# Minibinder design against a Pedobacter TauD/TfdA-like protein

The target was a TauD/TfdA-like domain-containing protein from Pedobacter.

Target sequence: MHIIDLQNKELRHDYVASISTSVAENLHKDKFGCIVKNTSANPLDLFKSICNEVGSPITEQYFEVSSEEDYFHDVIAHLCLNSAYKDNKPAILCNVDNILAKLTEIDIDILSTPIFEFSSGKAAVLTKKDNEYQLRYNGETINTTTLLHIAKDVLKKLEDIINEIGEQYYLNEGDFLVLNNHRIIHSRTNFSNDNGRQFKSVRLYYK

Starting binder sequence: RPSREERLARARRRRQEYYENYSSGSGSSGSGSGYYLNYDDIFEIVEEEEDLTPEEKYEYLREWLRAFRARQ

Predicted starting complex, target first:
């Protein structure tokens, strides 16, 4: 993740625009996302401003993470409203390029086949768009009960890779991240409202 | 016992037979418009190949998926 440290500095309008441009550009660079840390007194206003710039037009749905990840949104953003006092667990984020480097050609062929049951219907886990792989995976939403052993084995391998190579990022209250949802894999439990943690989550399409 | 190449050759012949049977639409089902082989059918058939080792099943599946995509 690209880290933008605001150093608790007072934010002027022109600085907010510069931050928004940097966040938007980094969604397409090798890190495929940003973490903004050490915000001033009003992180929610900054978060909303950046999300509106990144995913304009944004629908009026600034809601918590939905179990309906079926539409494969372009961007997902999470603002930490309150961190867990007892167990401040890290966000675990995984770059798709690092995952692909651990997969065989056979694994990729299987994952690229539209046999996986998402709630919106059958689709592939991997798709290639503009000479770039995109990965659609959520271990909680893919129905695996009807998958045959060959496909189950590859999904298990995928999950093991994510757990092995995932990078840890600690978020404090007022920190937020903005991710390319096609290129960064994260667990829903990373941003769930549990154990005193509270996040505001937004899903965006590019304009 | 049959060699690896013989086992794979038998599986490829069965694949050709599946294409002929599904593409004809002449089965006992009597459905109109013809029922076509889909990806789920391919995975199921490969899973049920008792002559193939797991590694051979992966290789055979890869061959079949590529051929099937090329026909789409």
């Amino acid at each position: 993740m690209h880290i933008i440290d605001l150093q608790n500095k007072e934010l002027r309008h022109d600085y907010v625009a510069s931050i928004s441009t940097s966040v938007a550009e980094n969604l397409h660079k090798d890190k495929f996302g940003c973490i903004v840390k050490n915000t001033s007194a009003n992180p929610l206003d900054l978060f909303k401003s950046i999300c509106n710039e990144v995913g304009s037009p944004i629908t009026e749905q600034y809601f918590e993470v939905s179990s309906e990840e079926d539409y494969f949104h372009d961007v997902i953003a999470h603002l930490c409203l309150n961190s867990a006092y007892k167990d401040n667990k890290p966000a675990i984020l995984c770059n798709v390029d690092n995952i692909l480097a651990k997969l065989t050609e056979i694994d990729i062929d299987i994952l690229s086949t539209p046999i996986f049951e998402f709630s919106s219907g059958k689709a592939a886990v991997l798709t290639k768009k503009d000479n770039e792989y995109q990965l659609r995976y959520n271990g909680e939403t893919i129905n695996t009960t009807t998958l045959l052993h060959i496909a189950k084995d590859v999904l298990k391998k995928l999950e093991d890779i994510i757990n092995e190579i995932g990078e840890q990022y600690y978020l404090n209250e007022g920190d937020f991240l903005v991710l390319n949802n096609h290129r960064i894999i994260h667990s829903r439990t990373n941003f769930s409202n549990d154990n005193g943690r509270q996040f505001k989550s937004v899903r965006l399409y590019y304009k | 016992r049959p060699s690896r190449e013989e086992r794979l050759a038998r599986a490829r012949r069965r694949r050709q037979e599946y294409y002929e049977n599904y593409s004809s639409g002449s089965g006992s089902s009597g459905s109109g418009s013809g029922y076509y082989l889909n990806y789920d059918d391919i995975f199921e058939i490969v899973e049920e190949e008792e002559d193939l080792t797991p590694e051979e099943k992966y290789e055979y599946l890869r061959e079949w998926l590529r051929a099937f995509r090329a026909r789409q």

All structures and changes in binding described here were predicted by a computational model, not measured.

## Helix 3 and its surroundings

Round 1 mutated R to Y at binder position 62, in helix 3, and the modelled interface was about as good as before. R62 had formed salt bridges with the target's E105 and D109. Tyrosine instead hydrogen-bonded to E105 and lay against E105, I106 and D109. The binder's L65 gained contact with D109, while its R66 lost a salt bridge there. Gains and losses apparently balanced, and the starting design remained the parent sequence.

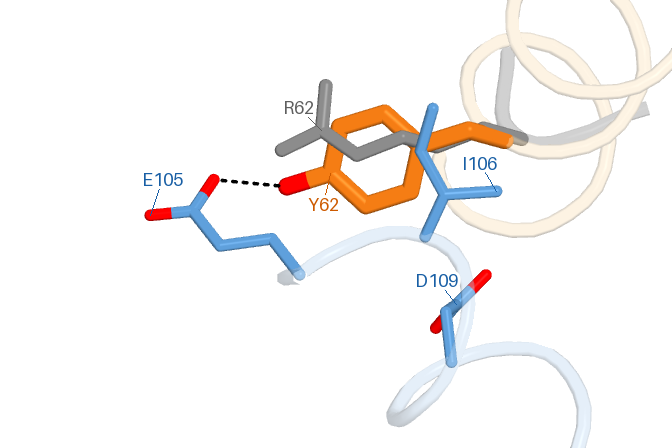
R to Y at position 62 beside E105, I106 and D109, with the old side chain gray, the new one orange and target residues blue. The close-ups each come from a single predicted structure, whose polar contacts are dashed; the text goes by what most predictions agree on, which may be fewer bonds.

In round 2, K to R at position 57, also in helix 3, was predicted to be advantageous. K57 had only grazed the target's I150, and arginine made no lasting contact. The binder's F43 gained contact with I150, but its E47, Y58 and R66 each lost a polar interaction. These contacts did not explain the gain. R57 entered the parent sequence.

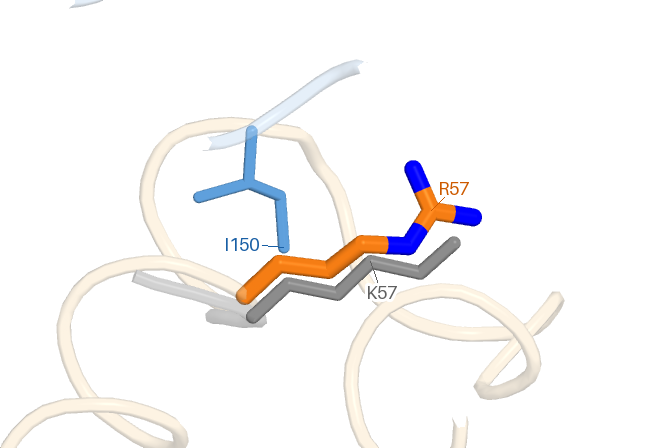
K to R at position 57, with the target's I150.

Round 3 combined D to F at position 40 (helix 2) with L to P at position 65 and R to L at position 69 (helix 3). The modelled interface deteriorated sharply, leaving no reliable placement for the binder. The mutations removed D40's salt bridge to the target's K122 and R69's hydrogen bonds to the target's T113 and D109 backbone. Proline also tends to break helices. Any of these could have been responsible, and none was kept.

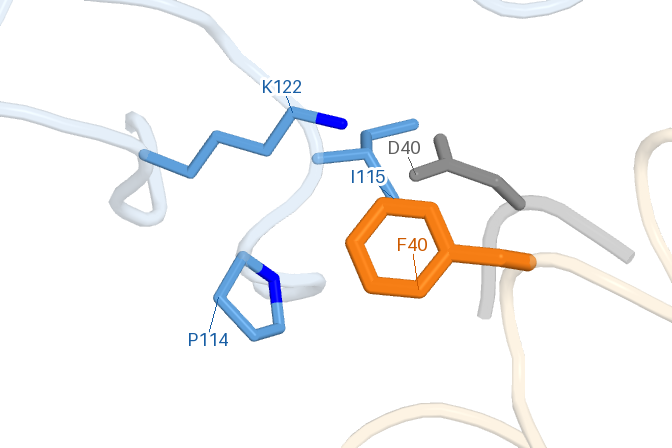
D to F at position 40, near the target's P114, I115 and K122.

With L to I at position 61 in round 4, the binder was far less likely to bind, by the model. L61 had rested against the target's I110 and I150, and the variant could not be placed with confidence. Isoleucine is equally hydrophobic but branches closer to the backbone, which may have fitted poorly among these particular neighbours. The parent sequence stayed unchanged.

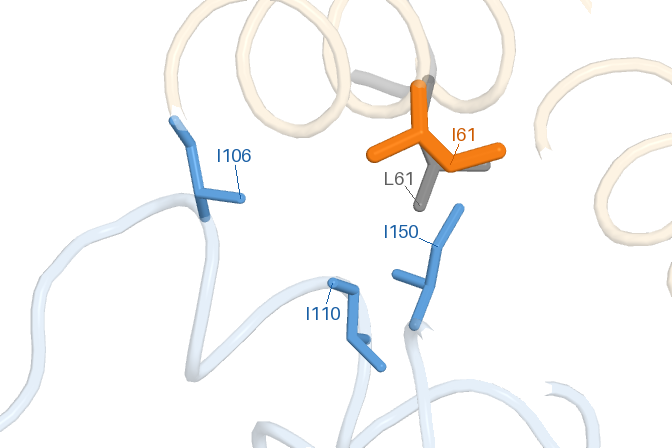
L to I at position 61, with the target's I106, I110 and I150.

Round 5 made three mutations in helix 3: L to I at position 61, R to Y at position 62 and W to F at position 64. The modelled interface improved greatly. I61 kept leucine's contacts with the target's I110 and I150, Y62 made the contacts seen in round 1, and neither residue at position 64 steadily touched the target. The binder's E47 regained a hydrogen bond to H149, while its Y58 left I150 and hydrogen-bonded to the target's T104 and D107.

Neither I61 nor Y62 had helped alone, and F64 was never tested separately, so the credit belonged to the combination. All three joined the parent sequence.

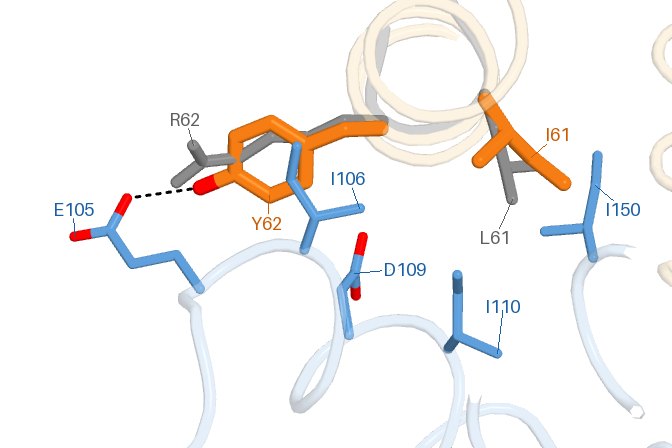
R to Y at position 62 and L to I at position 61, with the target's E105, I106, D109, I110 and I150.

## Contacts around H149 and P114

Round 6, E to D at position 47 in helix 2, was predicted to be severely damaging. E47 had lain against the target's L148 and H149, hydrogen-bonding to both the backbone and side chain of H149. With aspartate, no dependable binding arrangement emerged. It kept the charge but was one carbon shorter, suggesting that reach mattered. E47 was retained.

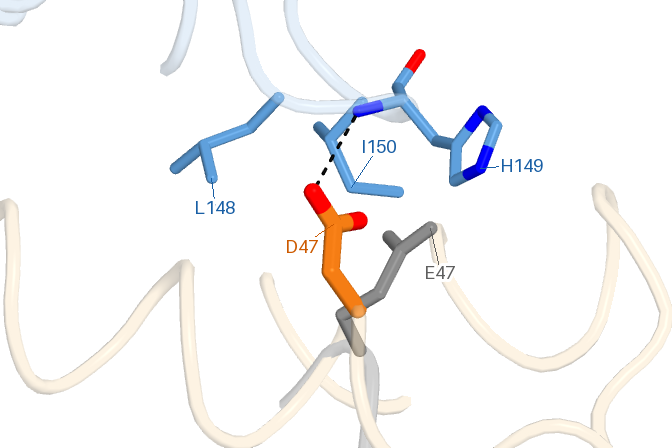
E to D at position 47, beside the target's L148, H149 and I150.

In round 7, V to H at position 46, Y to Q at position 58 and Y to K at position 62 together made binding much less likely, by the model. V46, in helix 2, had touched the target's I150, and both tyrosines had combined hydrogen bonds with packing against the target's I106. The complex became uncertain, perhaps because more polar side chains covered these isoleucines poorly. Individual effects could not be separated, and the set was dropped.

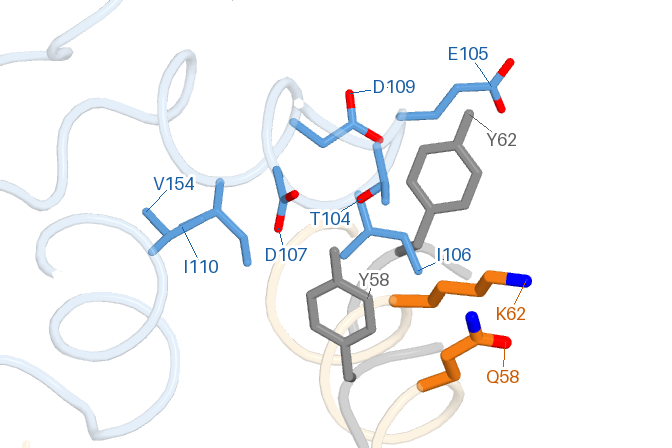
Y to Q at position 58 and Y to K at position 62, with target residues including T104, E105, I106, D107 and D109.

The modelled interface deteriorated badly in round 8, with Y to A at position 39 in helix 2. Y39 had sat against the target's T113 and P114, and aromatic rings often pair well with proline. Alanine probably offered too little surface, and the binder had no clear position on the target. The mutation was discarded.

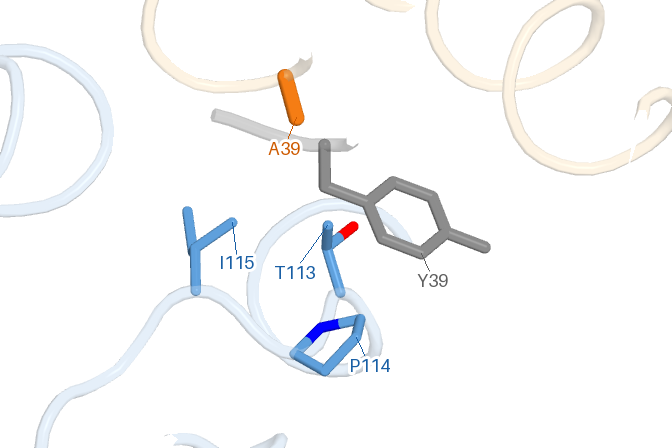
Y to A at position 39, near the target's T113, P114 and I115.

Round 9 changed E to A at position 47, which was predicted to be highly damaging. The model again found no convincing complex. Alanine's side chain could not hydrogen-bond to the target's H149. Together with round 6, this suggested a need for a polar group at glutamate's length, and the parent sequence kept E47.

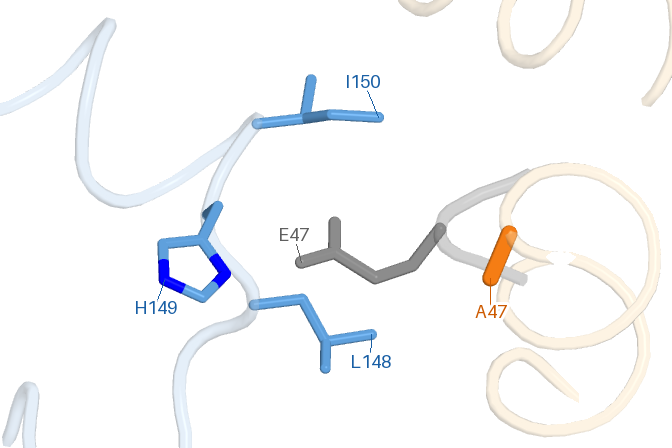
E to A at position 47, laid onto the parent's pose near the target's L148, H149 and I150.

After Y to N at position 39 in round 10, the binder was much less likely to bind, by the model, and its placement was unresolved. Small, polar asparagine presumably could not replace a flat ring against the target's T113 and P114. It was not adopted.

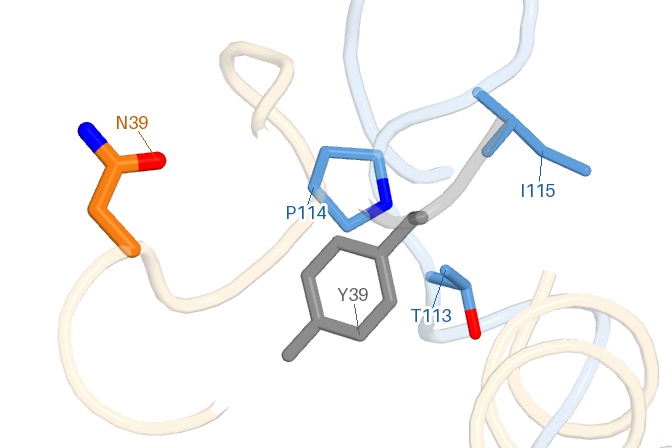
Y to N at position 39, overlaid on the parent's pose with the target's T113, P114 and I115.

Round 11 tried Y to W at position 39, and the modelled interface deteriorated steeply. Tryptophan was aromatic, yet gave no trustworthy complex. With both smaller and larger residues failing, the site beside the target's P114 seemed to favor tyrosine's particular size and shape. Y39 stayed.

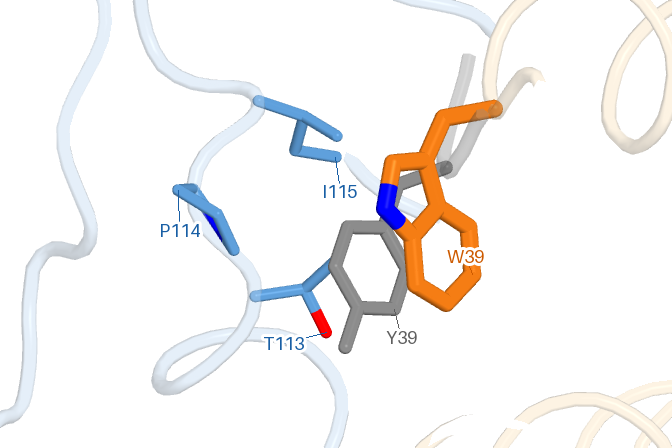
Y to W at position 39, superimposed on the parent's pose by the target's T113, P114 and I115.

## The patch around I110 and I115

Round 12 combined F to Y at position 43, Y to F at position 62 and R to N at position 66, a set predicted to be very damaging. F43, in helix 2, had nestled among the target's I110, T113, I115 and A151, while R66 had only brushed D109. The variant could not be positioned reliably. Adding a hydroxyl in that largely nonpolar patch, or removing the one that bonded to the target's E105, might have been responsible. The set was rejected.

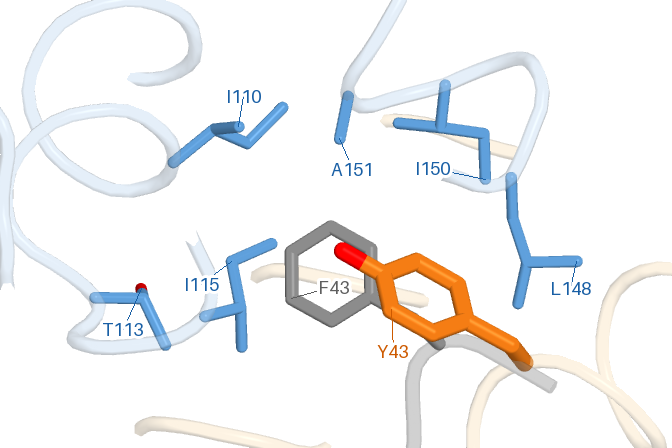
F to Y at position 43, laid onto the parent's pose among target residues including I110, T113, I115 and A151.

In round 13, F to L at position 43, I to L at position 61 and Y to D at position 62 made the modelled interface far worse. No well-defined complex remained. L43 offered the hydrophobic patch less surface, and D62 put a negative charge near the target's E105 and D109. L61 had worked in earlier parents, making it a less obvious suspect. None was carried forward.

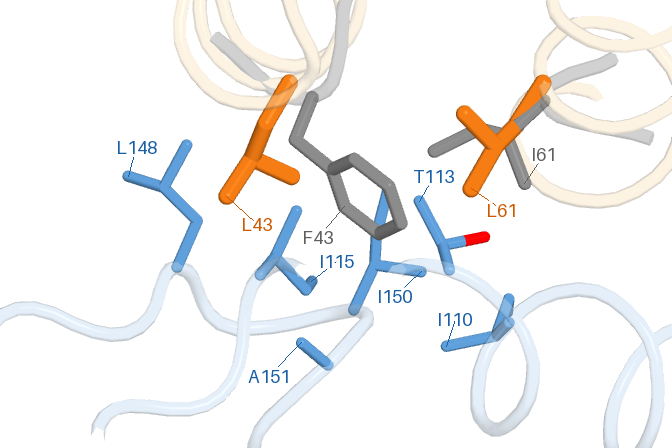
F to L at position 43 and I to L at position 61, overlaid on the parent's pose near the target's I110, I115 and I150.

Round 14, L to A at position 65 in helix 3, left the binder far less likely to bind, by the model. L65 had made only glancing contact with the target's D109 and T113, which hardly explained why the binder's placement became uncertain. Leucine may have supported the binder's own fold, and it was kept.

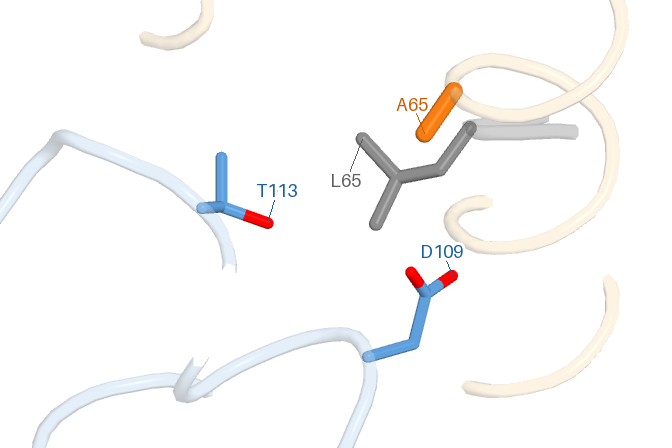
L to A at position 65, superimposed on the parent's pose beside the target's D109 and T113.

The modelled interface deteriorated heavily in round 15, with F to L at position 43, Y to R at position 62 and F to R at position 68. The model could not settle on a complex. F43 and Y62 had both touched the target, whereas F68, in helix 3, had no steady contact. Losing three rings might have disturbed both interface and fold, but no single cause was isolated. The parent sequence was unchanged.

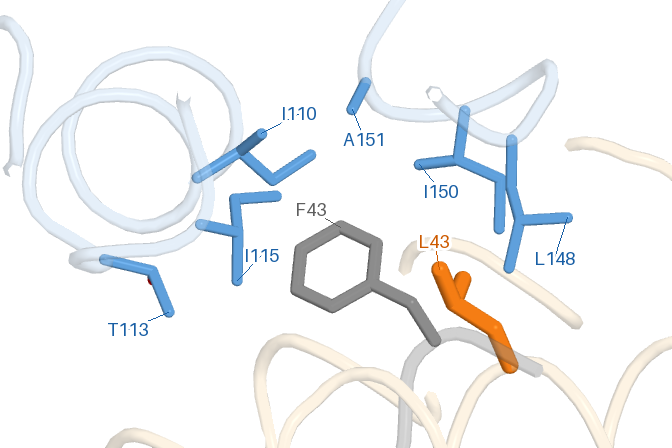
F to L at position 43, laid onto the parent's pose with target residues including I110, T113, I115 and A151.

## Helix 1 and the surface at E105 and I106

In round 16, Y to F at position 19 in helix 1 improved the modelled interface. Neither residue made sustained contact with the target, although the binder's E59 gained contact with the target's I106. Removing the hydroxyl may have subtly shifted the binder's helices, an indirect effect at most. F19 became part of the parent sequence.

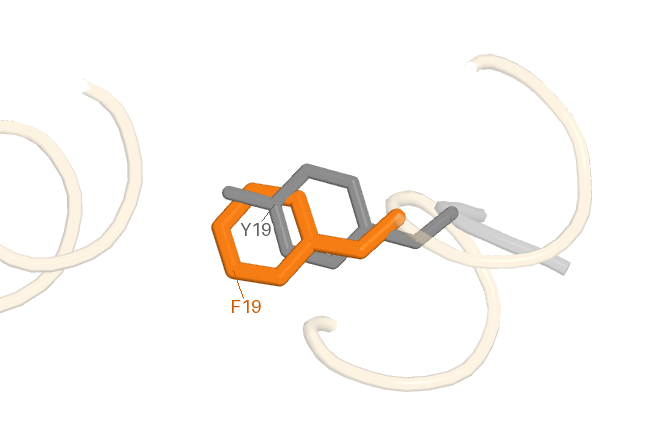
Y to F at position 19, with no target residue close enough to be drawn.

Round 17 mutated Y to L at position 62 and was predicted to be strongly damaging. Leucine still touched the target's E105, I106 and D109 but lost the hydrogen bond to E105. A new salt bridge from the binder's R66 to E105 evidently did not compensate. Since the original arginine had also engaged E105, a polar contact from this position probably mattered. Y62 was retained.

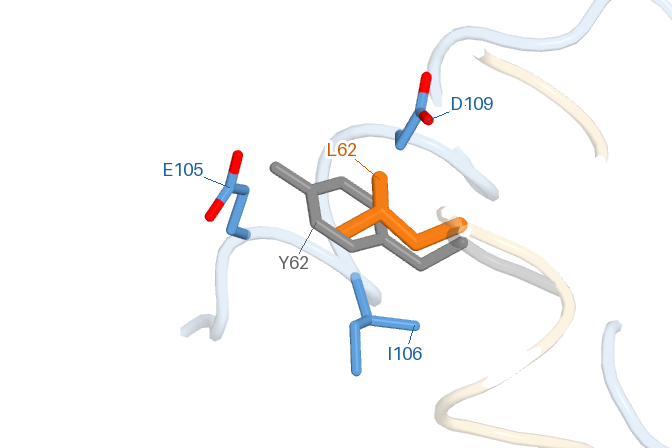
Y to L at position 62, beside the target's E105, I106 and D109.

## What the predictions favored

The best design came from round 16 and carried F19, R57, I61, Y62 and F64. Its modelled interface was confidently predicted and far better than the starting one.

Final binder sequence: RPSREERLARARRRRQEYFENYSSGSGSSGSGSGYYLNYDDIFEIVEEEEDLTPEERYEYIYEFLRAFRARQ

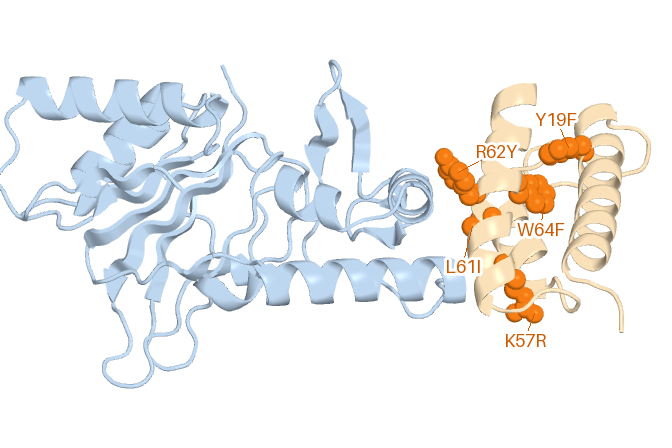
The final complex, with the target pale blue, the binder pale orange and side chains that differ from the start as orange spheres.

The predictions favored hydrophobic residues from binder helices 2 and 3 (F43, V46 and I61) covering the target's patch around I110, I115 and I150. Around these, binder Y58 and Y62 lay against the target's I106 and hydrogen-bonded to its T104, D107 and E105. Binder D40 and R69 paired with the opposite charges of target K122 and D109.

Single mutations gave the clearest evidence, supporting tyrosine at binder position 39 against P114, glutamate at 47 reaching H149, leucine at 65, and both packing and polar contact at 62. Positions 40, 43, 46, 58 and 69 were changed only in groups, so their individual needs were less certain.

The predictions argued against resizing Y39, shortening E47 or L65, and making position 62 purely nonpolar. They also cautioned against judging a mutation apart from its neighbours, since I61 was damaging alone yet belonged to a strongly favored combination with Y62 and F64.